# Side-chain swaps in a minibinder against an Hpt domain

A binder at this site has to cover nonpolar and aromatic side chains while accommodating the charges around them, acidic along one stretch and mostly basic along another. The largely helical surface belongs to an Hpt domain-containing protein from Lentisphaerota, and the starting minibinder approached it with two helices in 71 residues.

Target sequence: MKQCCKDYLMEQFGDEDVVKEIYAEYANSIQEKLPEFESALASDDWPALDKLAHAVKGNALATGDTGLADVAIALRVAAKMSDKNTATTLFEQMKALAKEI

Starting binder: DEEEEEEILELIRKMIKFLIKLFIPRFEAEAEEEDVDEAETFLYTLEDIEDFIKILIRVIRRYIRRFRRRQ

The two are predicted to dock like this:
Amino acid sequence: MKQCCKDYLMEQFGDEDVVKEIYAEYANSIQEKLPEFESALASDDWPALDKLAHAVKGNALATGDTGLADVAIALRVAAKMSDKNTATTLFEQMKALAKEI
Amino acid sequence: DEEEEEEILELIRKMIKFLIKLFIPRFEAEAEEEDVDEAETFLYTLEDIEDFIKILIRVIRRYIRRFRRRQ
């Protein structure tokens, strides 16, 4: 569990078992979305990419994963600009950060 | 049983308080800062955190199942 997420969630809930359960579901949610990101990028589906990045941003902020949230915010901008090169680079960064969850 | 039920209720209360914090705008920041452009970036709708609410629901369901296994 990322320390920044543990610290944040412990401040909110004060129960390590609850925090572990929330973090585990957060990790699962991110992993489930990665294939959807792949599909959206492959088909140049910018509205779908934006929606996916929005969901990741929300989950990351709620869990205290500010590093992933920053990447998701930037990915939303790239999707709105239809900037495939930037979106691809940002998605590679997202995948790398997801491995650390 | 009353003790177990109270534990679940307390968890729900904490989750509700957390969700409320996500929706409350920053009034003090608006008074102190001139930069209030796109303040909607701080506003959270149900759609903004729908997936996180699903996470919380899954956690609640897991705790309910745990308590029901005692008998």
């Amino acid at each position: 569990m990322k320390q920044c997420c543990k610290d944040y969630l412990m401040e909110q809930f004060g129960d390590e078992d609850v925090v572990k359960e929330i973090y585990a579901e957060y990790a699962n949610s991110i992993q489930e979305k990665l294939p959807e990101f792949e599909s959206a990028l492959a088909s140049d589906d910018w509205p779908a990419l934006d929606k996916l990045a929005h969901a990741v941003k929300g989950n990351a902020l709620a869990t205290g994963d500010t590093g992933l949230a920053d990447v998701a915010i930037a990915l939303r901008v790239a999707a709105k600009m239809s900037d495939k090169n930037t979106a691809t680079t940002l998605f590679e960064q997202m995948k790398a950060l997801a491995k650390e969850i | 049983d009353e003790e177990e039920e109270e534990e679940i209720l307390e968890l729900i209360r904490k989750m509700i308080k957390f969700l409320i914090k996500l929706f409350i705008p920053r009034f003090e920041a608006e008074a102190e800062e001139e930069d209030v452009d796109e303040a909607e970036t701080f506003l959270y709708t149900l759609e903004d955190i729908e997936d996180f609410i699903k996470i919380l629901i899954r956690v609640i369901r897991r705790y309910i199942r745990r308590f029901r296994r005692r008998q």

All structures, and all judgments of whether a swap raised, lowered or preserved binding, were computed rather than measured. Each step modified the working design, meaning the best so far, and was compared with it.

## Step 1: F18M

With F18M applied, predicted binding was about the same, and the swap was not kept. On binder helix 1, F18 had lain against target Y8, Q12, F13 and A62, whereas methionine reached only F13. New contacts from binder L11 to target F13 and binder L22 to target A62 may have compensated.

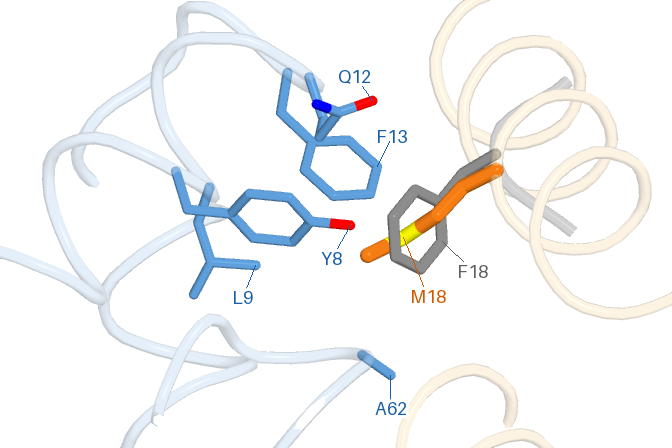
F18M near target Y8, Q12, F13 and A62, with the old side chain gray, the new one orange and target residues blue. Here and below, any dashes link polar atoms that lie close in one sampled model; the discussion ignores those that don't recur across predictions.

## Step 2: I55L and L56Y

For I55L with L56Y, the predicted outcome was a loss of affinity. On binder helix 2, I55 had rested on target I22, E25 and Y26, and its neighbour L56 also touched I22. The variant could not be placed reliably, so I could not attribute the loss to either swap.

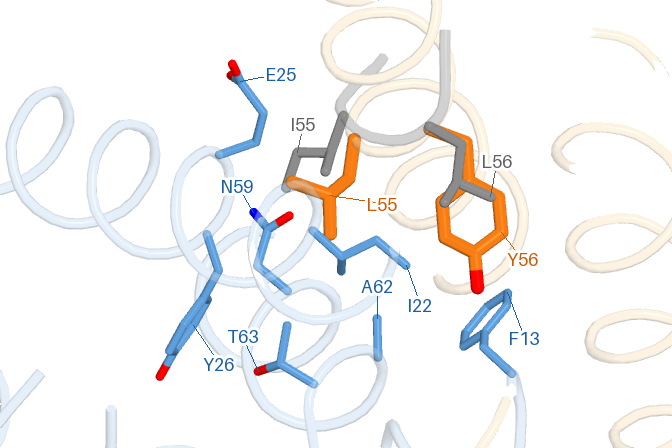
I55L and L56Y near target I22, E25 and Y26.

## Step 3: I55W

The I55W variant showed much weaker predicted binding. No dependable arrangement of the complex emerged, though the indole may have been too bulky for the space isoleucine occupied beside target I22 and Y26.

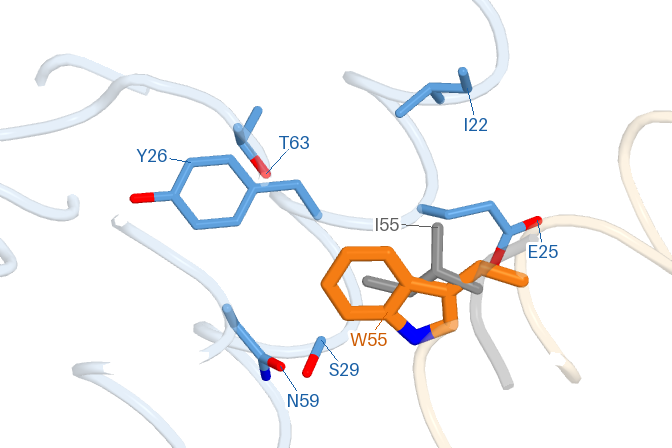
I55W near target I22, E25, Y26 and S29.

## Step 4: K14R and I55K

My read on K14R with I55K was a large expected loss of affinity. Binder K14 had leaned on target F13 and hydrogen-bonded to its backbone. Burying a charge at binder position 55 seemed the likelier problem, but the swaps came together and the modelled pose was uncertain.

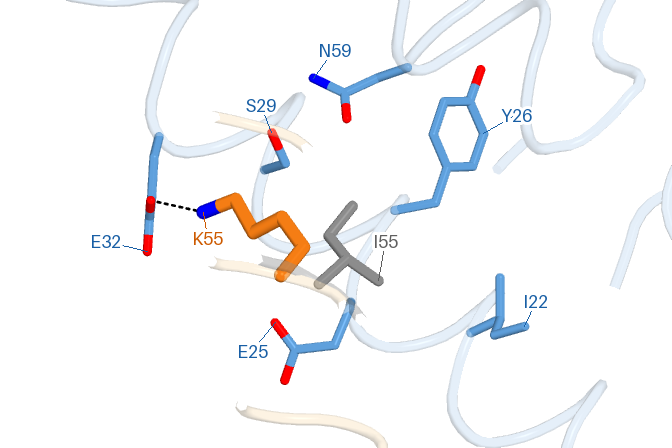
I55K near target I22, E25, Y26 and E32.

## Step 5: I55F

With I55F applied, predicted binding was reduced, again without a trustworthy pose. Being hydrophobic was apparently not enough to replace the branched isoleucine in this background. The starting sequence remained the working design.

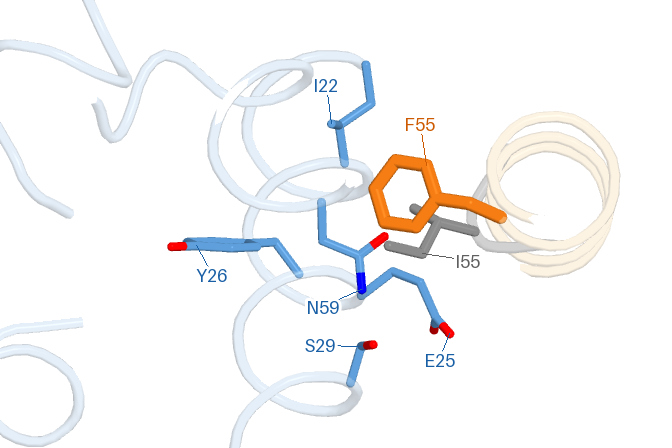
I55F near target I22, E25, Y26 and N59.

## Step 6: Y44D and Y63F

For Y44D with Y63F, the prediction was a gain of affinity, and both helix 2 swaps were kept. Binder Y44 had only grazed target L61, while D44 hydrogen-bonded through its backbone to target H54. Binder F63 extended tyrosine's contact with target V18 to D17 and E21, perhaps settling more easily without the hydroxyl. Binder L22 and R26 also picked up target A62 and L61, respectively. Either swap could have supplied the gain.

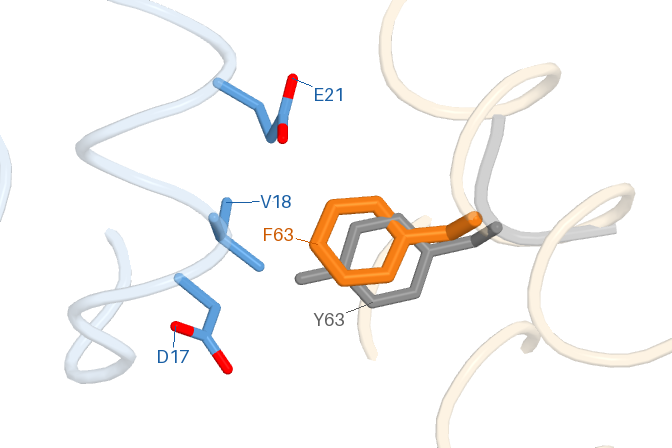
Y63F beside target D17, V18 and E21.

## Step 7: R26Q and D48S

The variant with R26Q and D48S showed improved predicted binding and became the working design. Binder Q26 gave up arginine's contact with target L61. Binder S48 sat against target H54, where aspartate had only brushed H54, K57 and G58. Binder I49 also reached target G58, although the backbone of binder F52 lost its hydrogen bond to target N59. A small neutral serine may be cheaper to bury than a carboxylate, but its effect was not isolated.

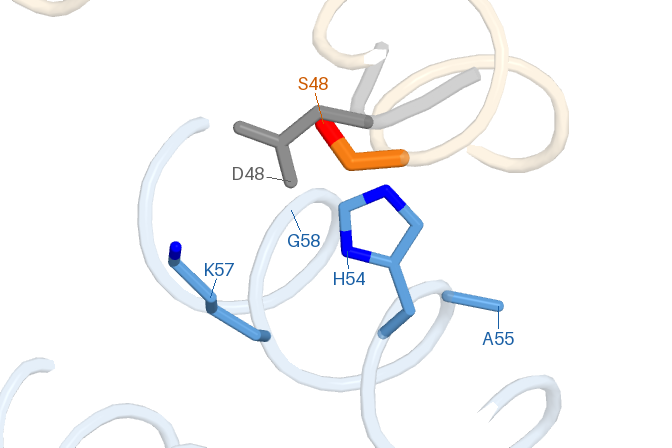
D48S beside target H54, A55, K57 and G58.

## Step 8: K14V

I read K14V as a predicted loss of affinity, and lysine stayed. Valine still touched target F13 but could not reproduce lysine's hydrogen bond to its backbone, which plausibly explained the drop. Binder I49 also lost contact with target G58.

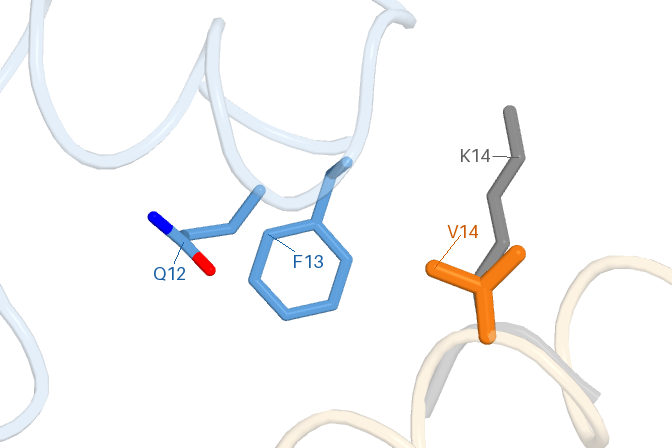
K14V beside target Q12 and F13.

## Step 9: E7F and I55F

With E7F and I55F applied, predicted binding was enhanced, and both were carried forward. On helix 1, binder F7 met target D15, where glutamate had made no lasting contact. Binder F55 kept target E25 and Y26, left I22 and reached S29 and N59. Elsewhere, binder M15 met target F13, binder E30 paired with target K57, and binder D51 hydrogen-bonded to target N59, while binder D44 lost its bond to target H54.

I55F alone had been unfavourable in step 5. Its fate here may have depended on E7F, which removed a negative charge near an acidic patch, or on the swaps adopted in between.

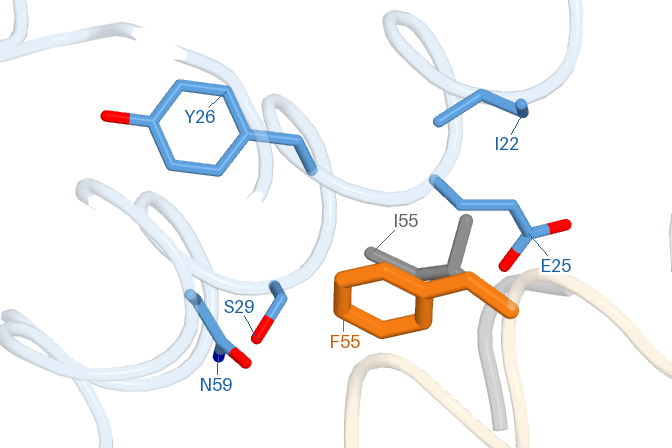
I55F among target I22, E25, Y26, S29 and N59.

## Step 10: L19V and R68I

For L19V with R68I, the predicted outcome was essentially unchanged affinity, and neither was kept. Neither position engaged the target consistently before or after. Other contacts shifted, with binder F7 gaining target V18 and binder F18 losing target A62, to no evident net effect.

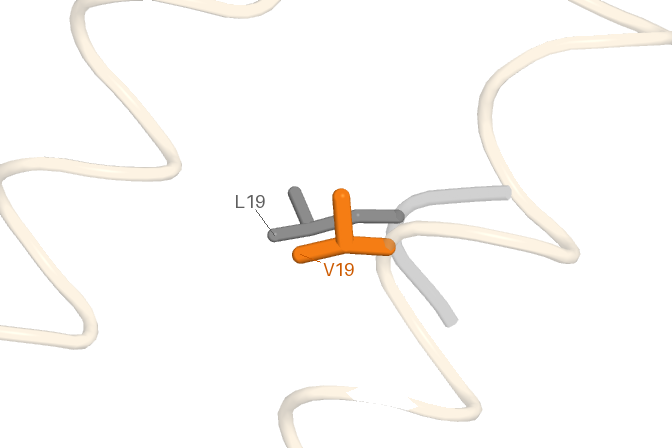
L19V, with no target residue close enough to draw.

## Step 11: E30V

The E30V variant showed reduced binding in the model and was dropped. Valine removed the salt bridge from binder helix 1 to target K57 and found no partner of its own. A new bridge between binder D44 and target R76, among other rearrangements, apparently failed to compensate.

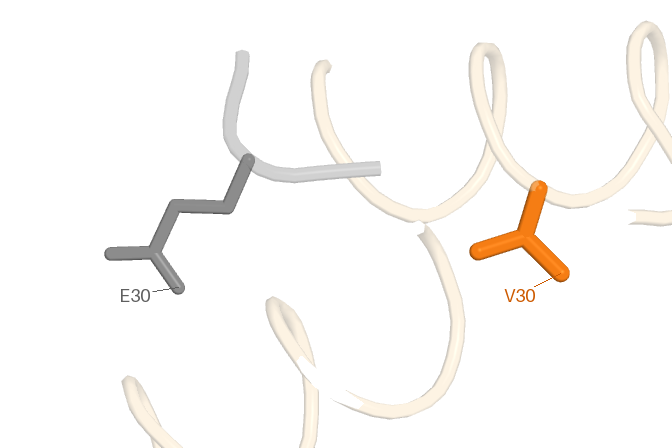
E30V, with the old binder laid onto the new pose and no target residue close enough to draw.

## Step 12: S48G and R62Y

My read on S48G with R62Y was no real difference in predicted affinity, so the working design stood. Glycine loosened the contact with target H54, and tyrosine traded arginine's salt bridges to target E21 and E25 for packing against E21. Binder R66 switched from target E21 to D17, and binder F52 regained its backbone bond to target N59, perhaps balancing the losses.

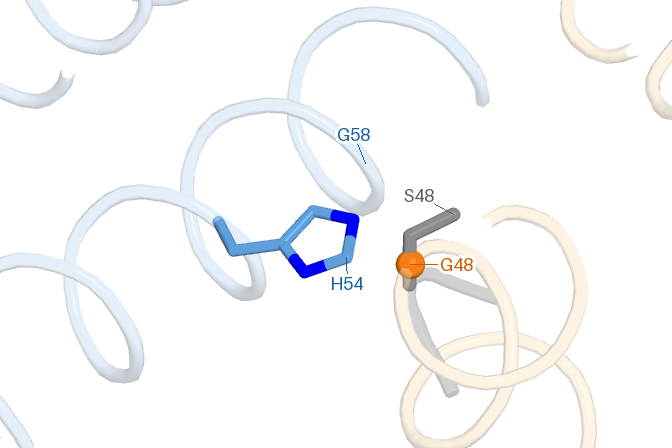
S48G beside target H54 and G58.

## Step 13: L11E

With L11E applied, predicted binding fell sharply, and leucine stayed. Binder L11 had covered target V18 from helix 1. The variant had no reliable pose, but a carboxylate would presumably be ill suited to a nonpolar spot near target D15.

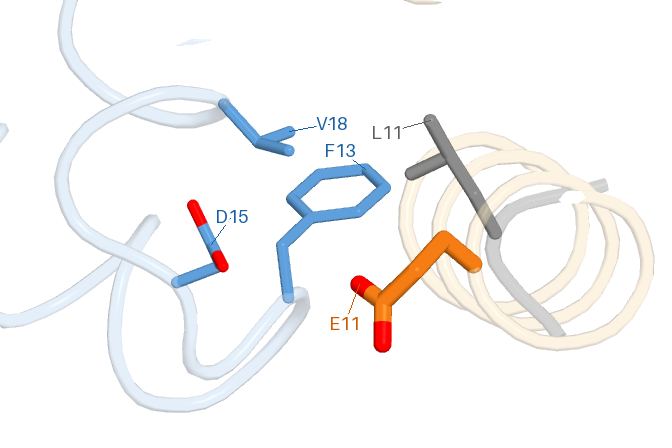
L11E laid onto the earlier design's pose, near target F13, D15 and V18.

## Step 14: F18Y and S48N

For F18Y with S48N, the prediction was a large loss of affinity, and both were discarded. Locally, things looked attractive: binder Y18 kept the ring's contacts and hydrogen-bonded to the backbone of target A62, while binder N48 hydrogen-bonded to target H54. However, binder E30 lost target K57, binder D51 lost its bonds to target K33 and N59, and binder D44 approached the like-charged target D50. Accommodating the new hydrogen bonds may have cost more elsewhere than they returned.

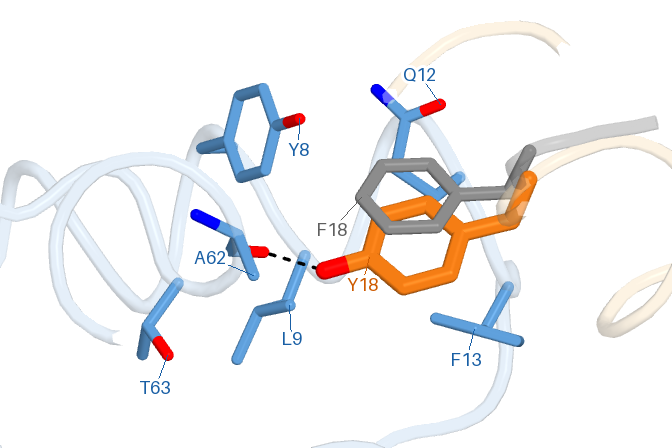
F18Y among target Y8, Q12, F13 and A62.

## Step 15: P25E

The P25E variant showed stronger predicted binding and became the working design. Proline had made no stable contact, and glutamate only skimmed target Y8. Further along helix 1, however, binder Q26 hydrogen-bonded to the backbone of target G58, binder E30 met target H54, and binder E33 paired with target K57. Proline interrupts helical hydrogen bonding, so I inferred that removing it let this stretch seat better.

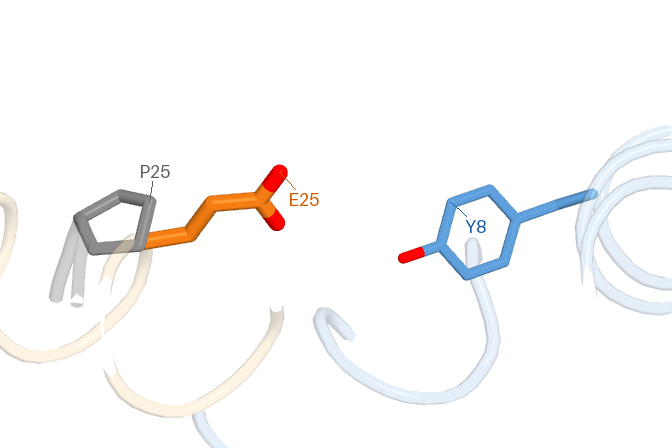
P25E near target Y8.

## Step 16: F7K and F63Y

I read F7K with F63Y as leaving expected affinity about level, and neither was adopted. Binder K7 let go of target D15 and V18, while binder Y63 retained target V18 but lost D17 and E21. Binder E47 gained target H54, but the contacts did not clearly explain this tolerance.

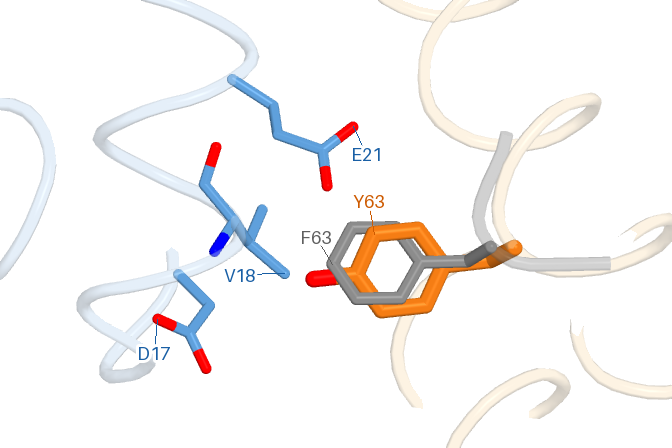
F63Y beside target D17, V18 and E21.

## Step 17: L43K and D51E

With L43K and D51E applied, predicted binding was maintained, and the working design stood. Binder position 43 had no consistent partner either way. Binder E51 preserved aspartate's salt bridge to target K33 and hydrogen bond to N59, and added a bond to S29, suggesting that either acid could serve.

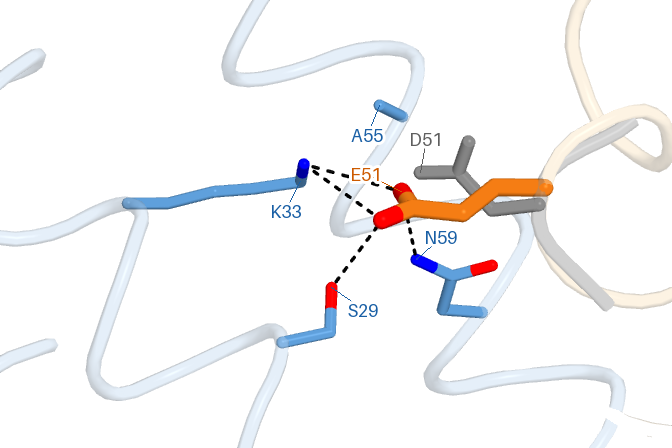
D51E near target S29, K33 and N59.

## Step 18: E34T and F63L

For E34T with F63L, the predicted outcome was lower affinity, and neither was kept. Threonine removed the binder loop's salt bridge to target K80. Leucine only grazed target V18, where the ring had spanned D17, V18 and E21. Either loss could have been responsible.

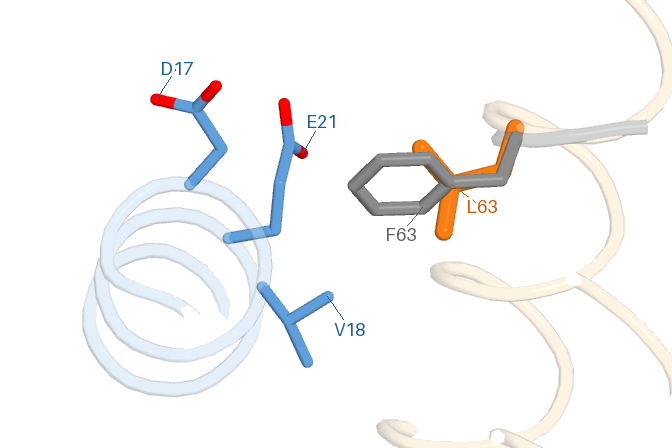
F63L beside target D17, V18 and E21.

## E7F, P25E, R26Q, Y44D, D48S, I55F and Y63F together

The best design overall came from step 15. It had a confidently modelled interface and was predicted to bind far better than the start.

Final binder: DEEEEEFILELIRKMIKFLIKLFIEQFEAEAEEEDVDEAETFLDTLESIEDFIKFLIRVIRRFIRRFRRRQ

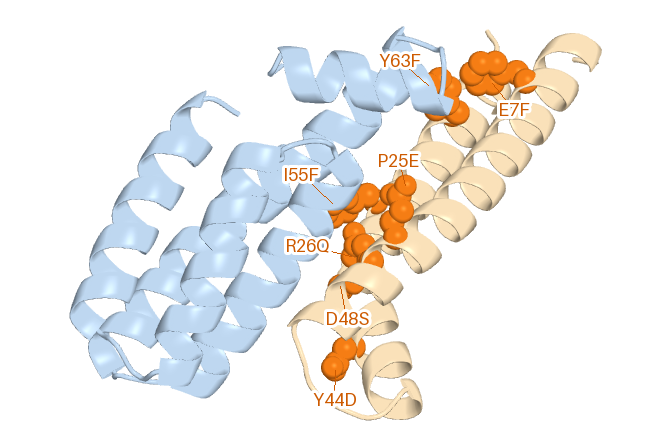
The whole final complex, with the target pale blue, the binder pale orange and side chains that differ from the start as orange spheres.

The predictions favoured a nonpolar centre, with binder L11, M15 and F18 over the target's F13 and V18 patch, and binder F52, L56 and V59 around target I22. Methionine was tolerated at binder position 18, and the better designs had an aromatic ring at 63. Position 55 was sensitive, with phenylalanine succeeding only alongside other swaps.

Around that centre, they favoured binder K14 reaching the backbone of target F13, a small residue at binder position 48, and binder acids at 30, 33, 34 and 51 facing target K57, R76, K80 and K33. Binder R58, R62 and R66 complemented target E21 and E25, although R62 appeared replaceable. The predictions argued against proline at binder position 25, an acid at 11, and valine at 14 or 30. Tryptophan at 55 was also disfavoured, as were, with less certainty, lysine there and the larger polar side chains tried together at 18 and 48.